The target is a bacterial 4Fe-4S ferredoxin-type domain-containing protein.

Target sequence: MSTEYGISFLKEKCIQCHGCEVACKSWRGVESGVRWRRVDNIWHGSYPMVTSASASIACMHCVEPACVEVCPEGAIEKRALDGIVVVDSDACSGCQVCLDACPFEVPQFGVDGKMQKCDLCISAIDMDSETPPCVATCPTKALLFGQMESEEKAGEERSMRSDRS

Its binding site combined a hydrophobic patch (Val70, Pro72, Val97, Ala101), the neighboring Cys95, Gln96 and Leu99, and the acidic Asp100 and Glu105, with Trp43 and the C-terminal tail nearby.

The starting binder was a 76-residue helical minibinder: SEFYYFRERAEYIKYRLEYAKKNYNRENLIIFYRIKIKEIKNIIRYLKKHLPDDDELVLEYKRLLKIFRRELKELQ

Predicted structure:
């Protein structure tokens, strides 16, 4: 019944163009040295070699977000209405515990030392009628925005985890 | 060399430990150790499926696990 917003990633469609990370950074005005969405390699260990696949990685707005659980200031909240994980910058102390807790290592820290990350463009788009720029720019439609049931979202989280979690 | 990623990962974990010891209070350091111990255990389980028990990479992660467990116990 209840669904949450999220972006799923279809690795077989990704051509590693980096358009999604550039679109997010440009459209949201993300500061130099910080990326909320990035194209990076995720590893899979296979003897005798480790293989990697490119992935478009950003906050998964997890069903059970480790960052919310560990934040000592209570600065990170998963919204009950839509499942979007948001950061109260004023409450954030900049301690970085959330980075160590996140299986995707998405928390970023810019010039103010406060945690920042993808917010699913909650303050920037009409979620019912618009799509985030990272999704809109993808030439092969490797990124899909929409509402997901919890089990579906948890499956996306598992698919994006490296072999180390 | 074929497991280059895991060698780099071990160095990153050590780097984060240095950051945590410098910057985290006792409660947050306990959280850090618990999270990293879980990660190290998972890496060891994965590596042992693909490498012999006496491989230097497996031994390095086992040493890290031993150190992290000991230091967590000292905090509790």
């Amino acid at each position: 019944m209840s669904t949450e917003y999220g972006i799923s990633f279809l690795k077989e469609k990704c051509i590693q163009c980096h358009g999604c990370e550039v679109a997010c950074k440009s459209w949201r005005g993300v500061e130099s040295g910080v990326r909320w969405r990035r194209v990076d390699n995720i590893w899979h260990g296979s003897y005798p070699m480790v293989t990697s696949a490119s992935a478009s990685i950003a906050c998964m707005h997890c069903v059970e977000p480790a960052c919310v659980e560990v934040c000592p200031e209570g600065a990170i909240e998963k919204r009950a209405l839509d499942g979007i994980v948001v950061v109260d910058s004023d409450a954030c102390s900049g301690c970085q515990v959330c980075l160590d807790a996140c299986p995707f290592e998405v928390p970023q820290f810019g010039v103010d030392g406060k945690m920042q990350k993808c917010d699913l463009c909650i303050s920037a788009i009409d979620m019912d009628s618009e799509t985030p720029p990272c999704v809109a720019t993808c030439p092969t439609k490797a990124l899909l925005f929409g509402q997901m049931e919890s089990e579906e979202k948890a499956g996306e989280e598992r698919s994006m985890r490296s072999d180390r979690s | 060399s074929e497991f280059y990623y895991f060698r780099e990962r071990a160095e990153y974990i050590k780097y984060r430990l240095e950051y945590a010891k410098k910057n985290y209070n006792r409660e947050n350091l306990i959280i850090f150790y618990r999270i990293k111990i879980k990660e190290i255990k998972n890496i060891i389980r994965y590596l042992k499926k693909h490498l012999p028990d006496d491989d230097e990479l497996v031994l390095e992660y086992k040493r890290l696990l031993k150190i992290f467990r000991r230091e967590l116990k000292e905090l509790q």

All complexes were modeled, so structures and binding outcomes alike are predictions, not measurements. Substitutions always refer to the binder, and the residues they contact belong to the target.

## Design 1: Arg9Lys + Arg16Leu

In helix 1, Arg9 formed a salt bridge with Glu105 and lay against Arg164, while Arg16 hydrogen-bonded to Gln96 and paired with Asp100. Our model estimated that the substitutions greatly diminished binding relative to the start. No reliable pose emerged. Leucine can make neither of Arg16's polar contacts, a plausible cause, though Lys9 may have contributed.

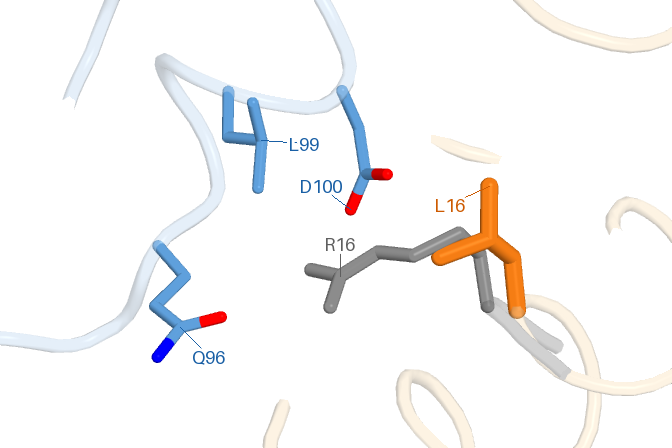
Arg16Leu laid onto the earlier pose near Gln96, Leu99 and Asp100, with the old side chain gray, the new one orange and target residues blue. In every panel, a dashed line is a polar contact in that particular model; only those that persist from model to model count as bonds in the text.

## Design 2: Arg16Gln + Ile35Val

Arg16 engaged Gln96 and Asp100, and Ile35, in helix 2, rested on Ala101. With this pair, the binder was predicted to bind far less avidly. Its placement was uncertain. Glutamine can hydrogen-bond but lacks arginine's charge and reach, and valine is shorter than isoleucine, so either could have mattered.

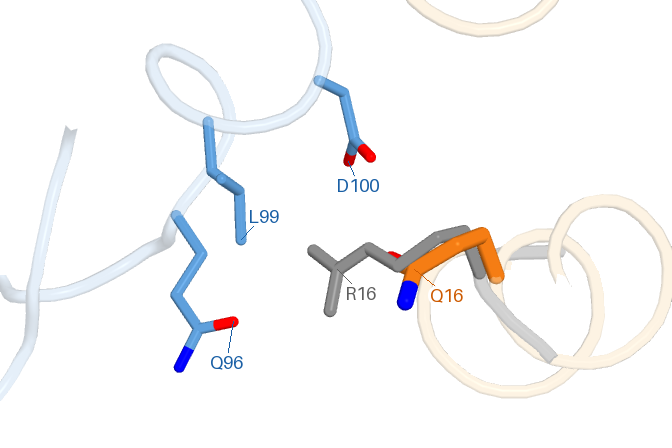
Arg16Gln on the earlier pose, near Gln96, Leu99 and Asp100.

## Design 3: Tyr24Glu + Lys36His

Tyr24, in the loop between these helices, lay against Gln96 and Val97, hydrogen-bonding to their backbone and to Asp100. Lys36 formed a salt bridge with Asp100. Introduce both substitutions and you get a steep predicted decline in binding. The model found no dependable arrangement, perhaps because Asp100 faced a new negative charge while losing a positive partner.

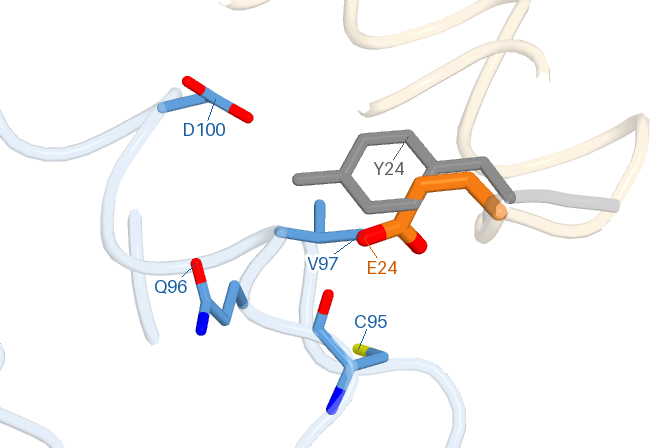
Tyr24Glu on the earlier pose, near Gln96, Val97 and Asp100.

## Design 4: Tyr24Glu + Phe32Ala

Tyr24 and helix 2's Phe32 both contacted Asp100. Against the best design so far, still the start, the variant was at a heavy predicted disadvantage. Again the pose was unresolved. Repulsion between Glu24 and Asp100 would fit both glutamate designs, although removing Phe32's ring could also have hurt.

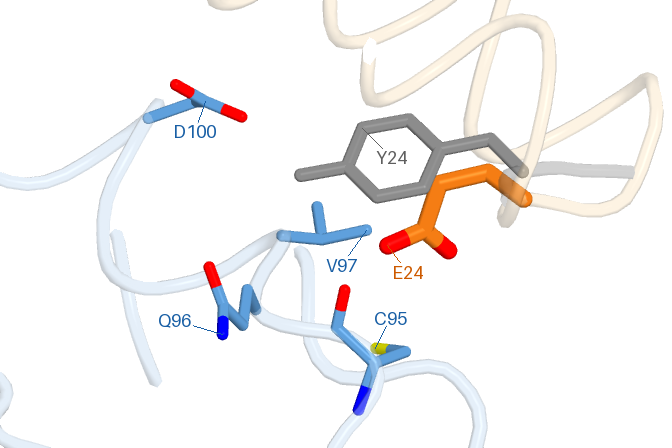
Tyr24Glu overlaid on the earlier pose, beside Cys95, Gln96, Val97 and Asp100.

## Design 5: Arg9Glu + Asn42His

Arg9 paired with Glu105, and Asn42, in helix 2, hydrogen-bonded to Ser165's backbone. The model estimated that these substitutions sharply weakened binding. It could not place the binder reliably. Charge reversal opposite Glu105 was a likely culprit, but was not tested alone.

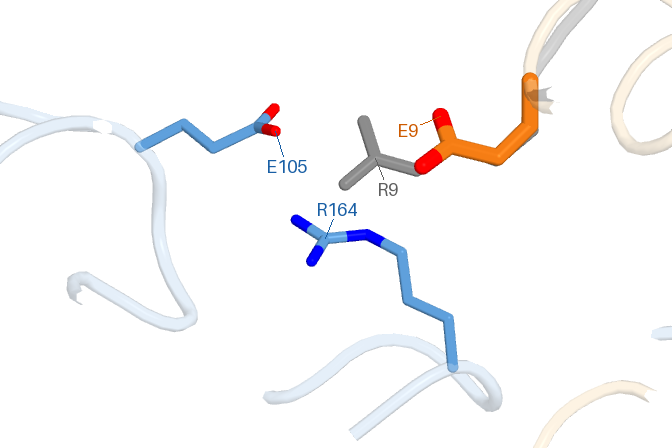
Arg9Glu on the earlier pose, near Glu105 and Arg164.

## Design 6: Glu2Phe + Asn42Tyr

Glu2, near the N-terminus, only brushed Pro48, Met49 and Val50, while Asn42 contacted Ser165. This variant was predicted to bind much as before, and it was not kept. Phe2 settled against Trp43 and Val50, and Tyr42 against Asp163 and Arg164, while Asn28 lost Pro72. Extra peripheral packing apparently brought no net benefit.

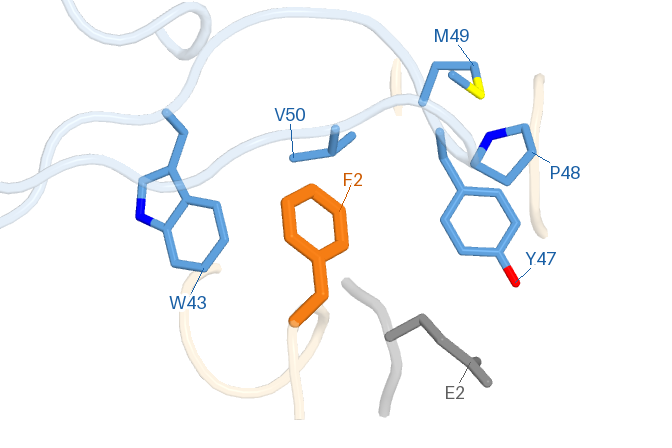
Glu2Phe near Trp43, Pro48, Met49 and Val50.

## Design 7: Phe6Ile + Tyr24Ser

Phe6, in helix 1, had no consistent contact, whereas Tyr24 engaged Gln96, Val97 and Asp100. Make these substitutions and you get essentially no shift in predicted binding, so the start stayed. Ile6 remained out of contact, Ser24 grazed Cys95, and the binder moved, losing Glu39's salt bridge with Arg164. Tyr24 thus appeared replaceable, suggesting that the glutamate designs suffered from added charge or their accompanying substitutions.

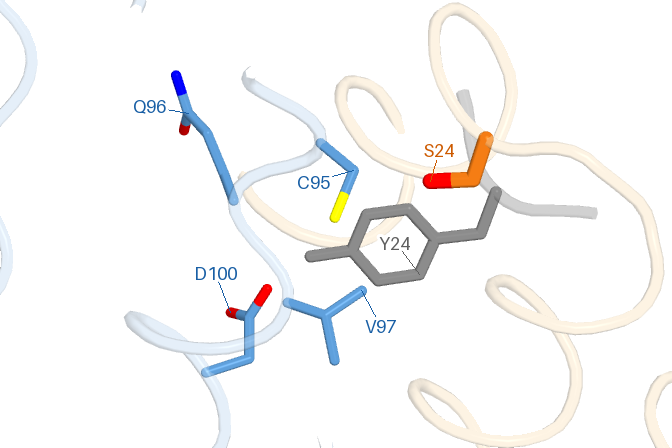
Tyr24Ser near Cys95, Gln96, Val97 and Asp100.

## Design 8: Phe3Trp + Tyr12Leu

Phe3, in the N-terminal loop, sat against Tyr47 and Val50, and helix 1's Tyr12 lightly touched Leu99 and Glu105. The computed comparison strongly favored the start. No trustworthy pose remained, and these modest contacts do not explain such a large drop.

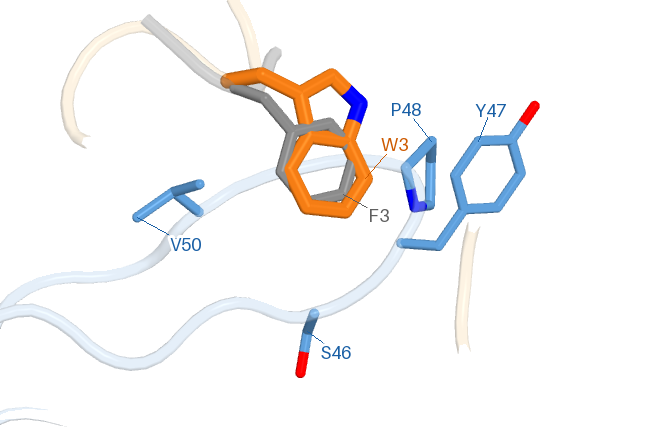
Phe3Trp on the earlier pose, near Tyr47, Pro48 and Val50.

## Design 9: Phe6Tyr + Arg16Ile

Phe6 had no regular partner, while Arg16 held Gln96 and Asp100. Our model estimated that this pair greatly reduced binding. The binder's position was again uncertain. Leucine, glutamine and isoleucine at position 16 had all accompanied large losses, suggesting that arginine's charge and reach mattered, though none was tested alone.

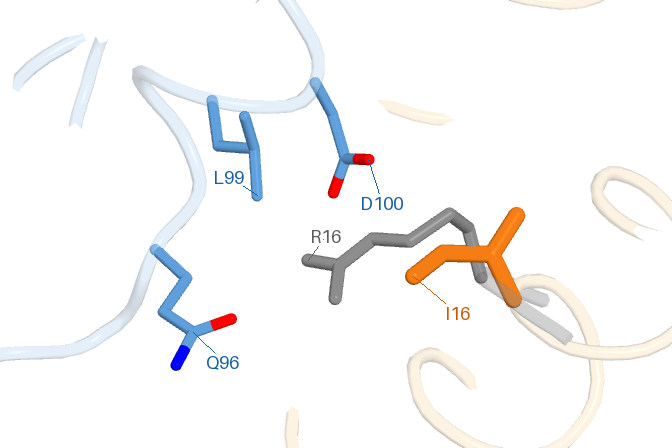
Arg16Ile on the earlier pose, near Gln96, Leu99 and Asp100.

## Design 10: Glu2Arg + Tyr5Asp

Glu2 skimmed Pro48 through Val50, and Tyr5, in helix 1, leaned on Trp43. With these substitutions, the binder was predicted to bind more avidly, and this became the best design so far. Arg2 only grazed His44 and Gly45, Asp5 had no lasting partner, and Asn28 lost Pro72. The contacts leave the gain unexplained.

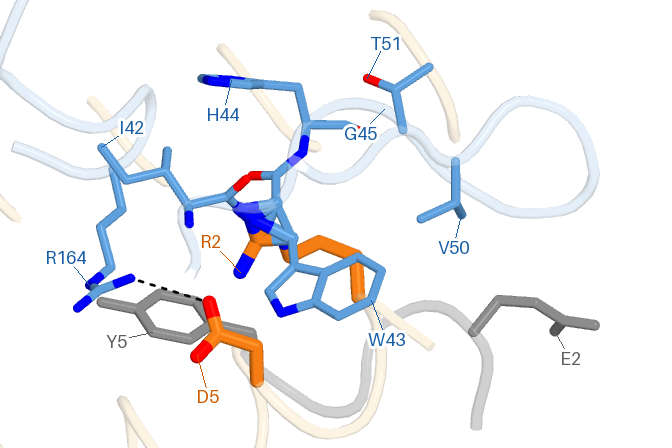
Glu2Arg + Tyr5Asp near Trp43, His44, Gly45 and Val50, with the old binder laid onto the new pose.

## Design 11: Asn28Gln + Glu39Lys

In helix 2, Asn28 touched Val97 and Glu39 lay against Arg164. Introduce this pair and you get a predicted improvement over design 10, so both were carried forward. Gln28 stayed on Val97, and Lys39 formed a salt bridge with Glu105, which Arg9 released. As the pose shifted, Arg9 also left the like-charged Arg164, Arg16 reached Leu99, and Lys36 regained its bridge to Asp100. Better charge matching probably helped, although neither substitution was isolated.

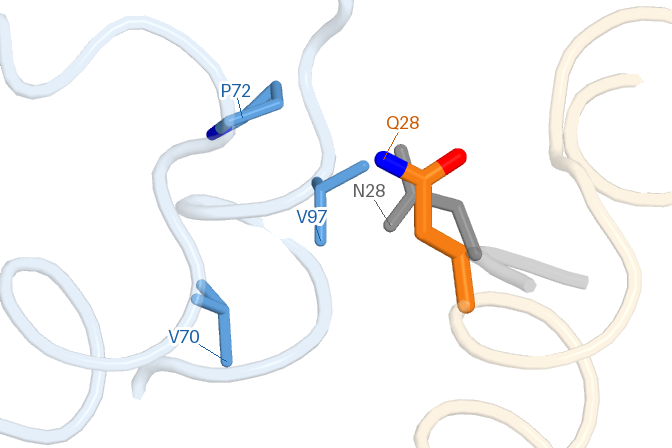
Asn28Gln near Val70, Pro72 and Val97.

## Design 12: Arg2Phe + Tyr19Gln

Arg2 now brushed Val50. Tyr19, in helix 1, lay against Cys95 and Gln96 and hydrogen-bonded to Cys95's backbone. Against design 11, the variant was at a large predicted disadvantage. Neither new residue held a contact, and the binder moved, bringing its Tyr4 onto Asp40. Since design 6 had tolerated Phe2, losing Tyr19 seemed the likelier cause.

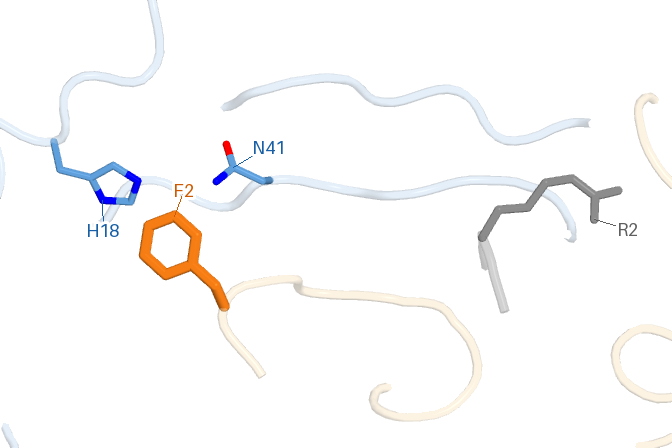
Arg2Phe with target residues His18 and Asn41, the old binder laid onto the new pose.

## Design 13: Phe6Lys + His50Tyr

Phe6 grazed Ser165, and His50, in helix 2, had no persistent contact. The model estimated that these substitutions left binding about unchanged, and design 11 stayed. The new residues were similarly uninvolved, which probably explains the result, although Arg9 drifted back near Arg164.

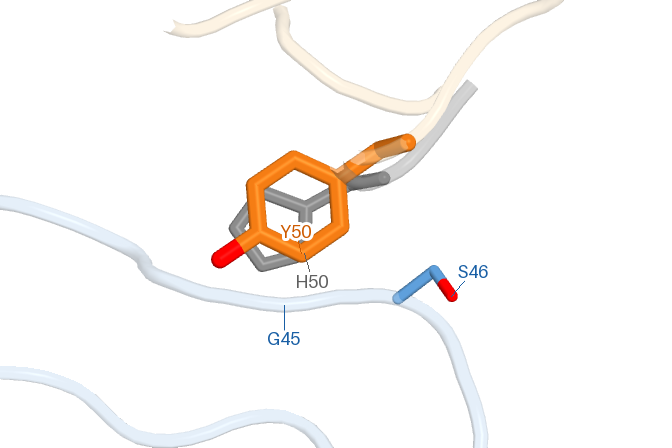
His50Tyr near Gly45 and Ser46.

## Design 14: Asp5Met + Gln28Trp

Asp5 had no stable partner, and Gln28 rested on Val97. This variant was expected to bind far less avidly than design 11. Met5 brushed Trp43, and Trp28 spread across Val70, Pro72 and Val97. The added contacts do not explain the loss, though tryptophan may have been too bulky or Asp5 indirectly useful.

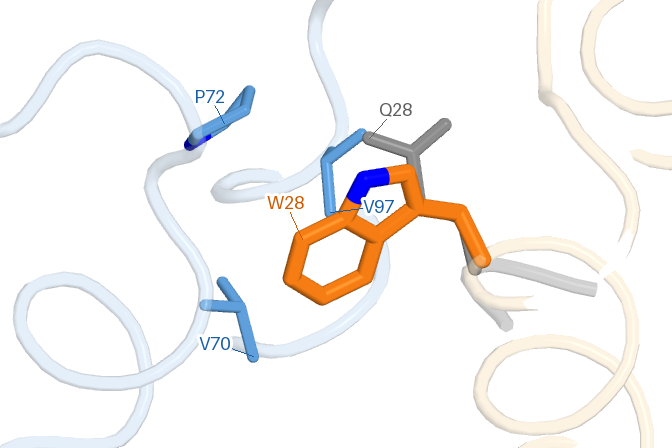
Gln28Trp near Val70, Pro72 and Val97.

## Design 15: Tyr19Phe + Gln28Asn

Tyr19 hydrogen-bonded to Cys95's backbone, and Gln28 touched Val97. Substitute both and you get a decline in predicted binding from design 11. Phe19 kept Gln96 but lost Cys95, Asn28 still reached Val97, and the binder's Tyr46 gained Ser165. Together with design 12, this suggested that both Tyr19's ring and its hydroxyl helped, although reverting position 28 may also have cost something.

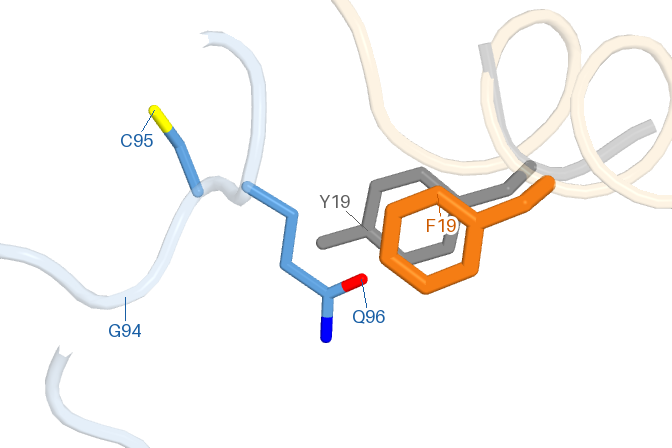
Tyr19Phe near Gly94, Cys95 and Gln96.

## Design 16: Ile31Phe + Tyr46Phe

In helix 2, Ile31 sat against Val70, and Tyr46 skimmed Trp43 and His44. Against design 11, the predicted advantage went to the variant, making it the best design so far. Phe31 covered Val70, Val97 and Ala101, while Ile35 gave up Ala101, and Phe46 met Ser165. The larger side chain at position 31 plausibly filled the hydrophobic patch better, but Phe46 may share the credit.

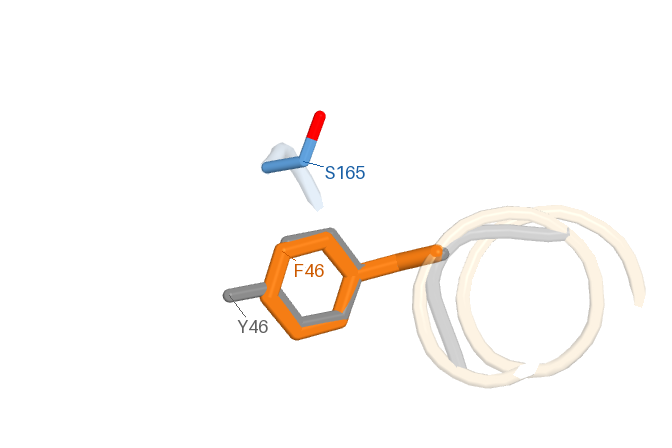
Tyr46Phe near Ser165, with the old binder laid onto the new pose.

## Design 17: Asn42Glu + His50Gln

Neither Asn42 nor His50 now made a consistent contact. Our model estimated that the substitutions did not appreciably change binding relative to design 16. The pose shifted and Gln50 reached Ser46, while Glu42 stayed unengaged. Both positions were probably too peripheral to matter much.

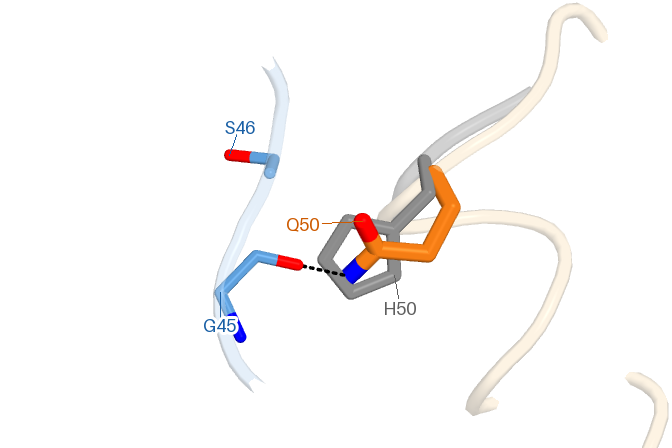
His50Gln near Gly45 and Ser46, with the old binder laid onto the new pose.

## The resulting binder

Design 16 was the best overall, carrying Glu2Arg + Tyr5Asp + Asn28Gln + Ile31Phe + Glu39Lys + Tyr46Phe. It was predicted to bind far better than the start, with a confidently modeled interface.

Final sequence: SRFYDFRERAEYIKYRLEYAKKNYNREQLIFFYRIKIKKIKNIIRFLKKHLPDDDELVLEYKRLLKIFRRELKELQ

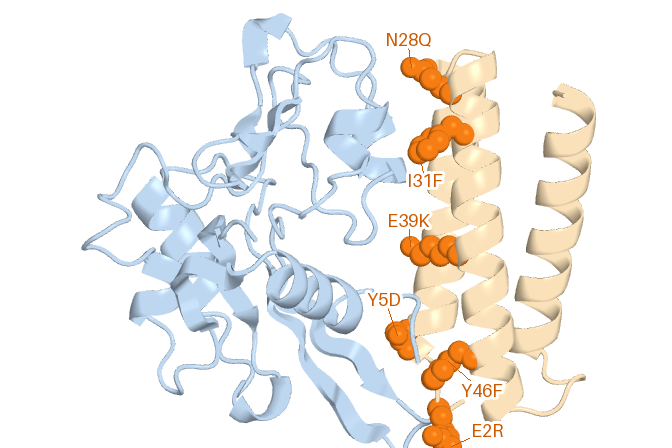
The whole final complex, with the target pale blue, the binder pale orange and side chains that differ from the start shown as orange spheres.

Because substitutions came in pairs, individual preferences remain inferences. The predictions favored long, positive binder side chains facing the target's acids: Arg16 and Lys36 at Asp100, and Lys39 at Glu105. They also favored Tyr19, with its hydrogen bond to target Cys95, and Phe31 over target Val70, Val97 and Ala101, with a moderately sized Gln28 alongside. Binder Tyr24 and Phe32 packed around Asp100, although serine was tolerated at 24, and positions 6, 42 and 50 appeared flexible in what they accepted.

The predictions argued against neutral replacements for Arg16, glutamate at 9 or 24 near the target's acids, tryptophan at 28, and removing Tyr19's ring or hydroxyl. What this target appeared to want was matched charges beside a well-fitted hydrophobic patch, more than extra contacts around the edges.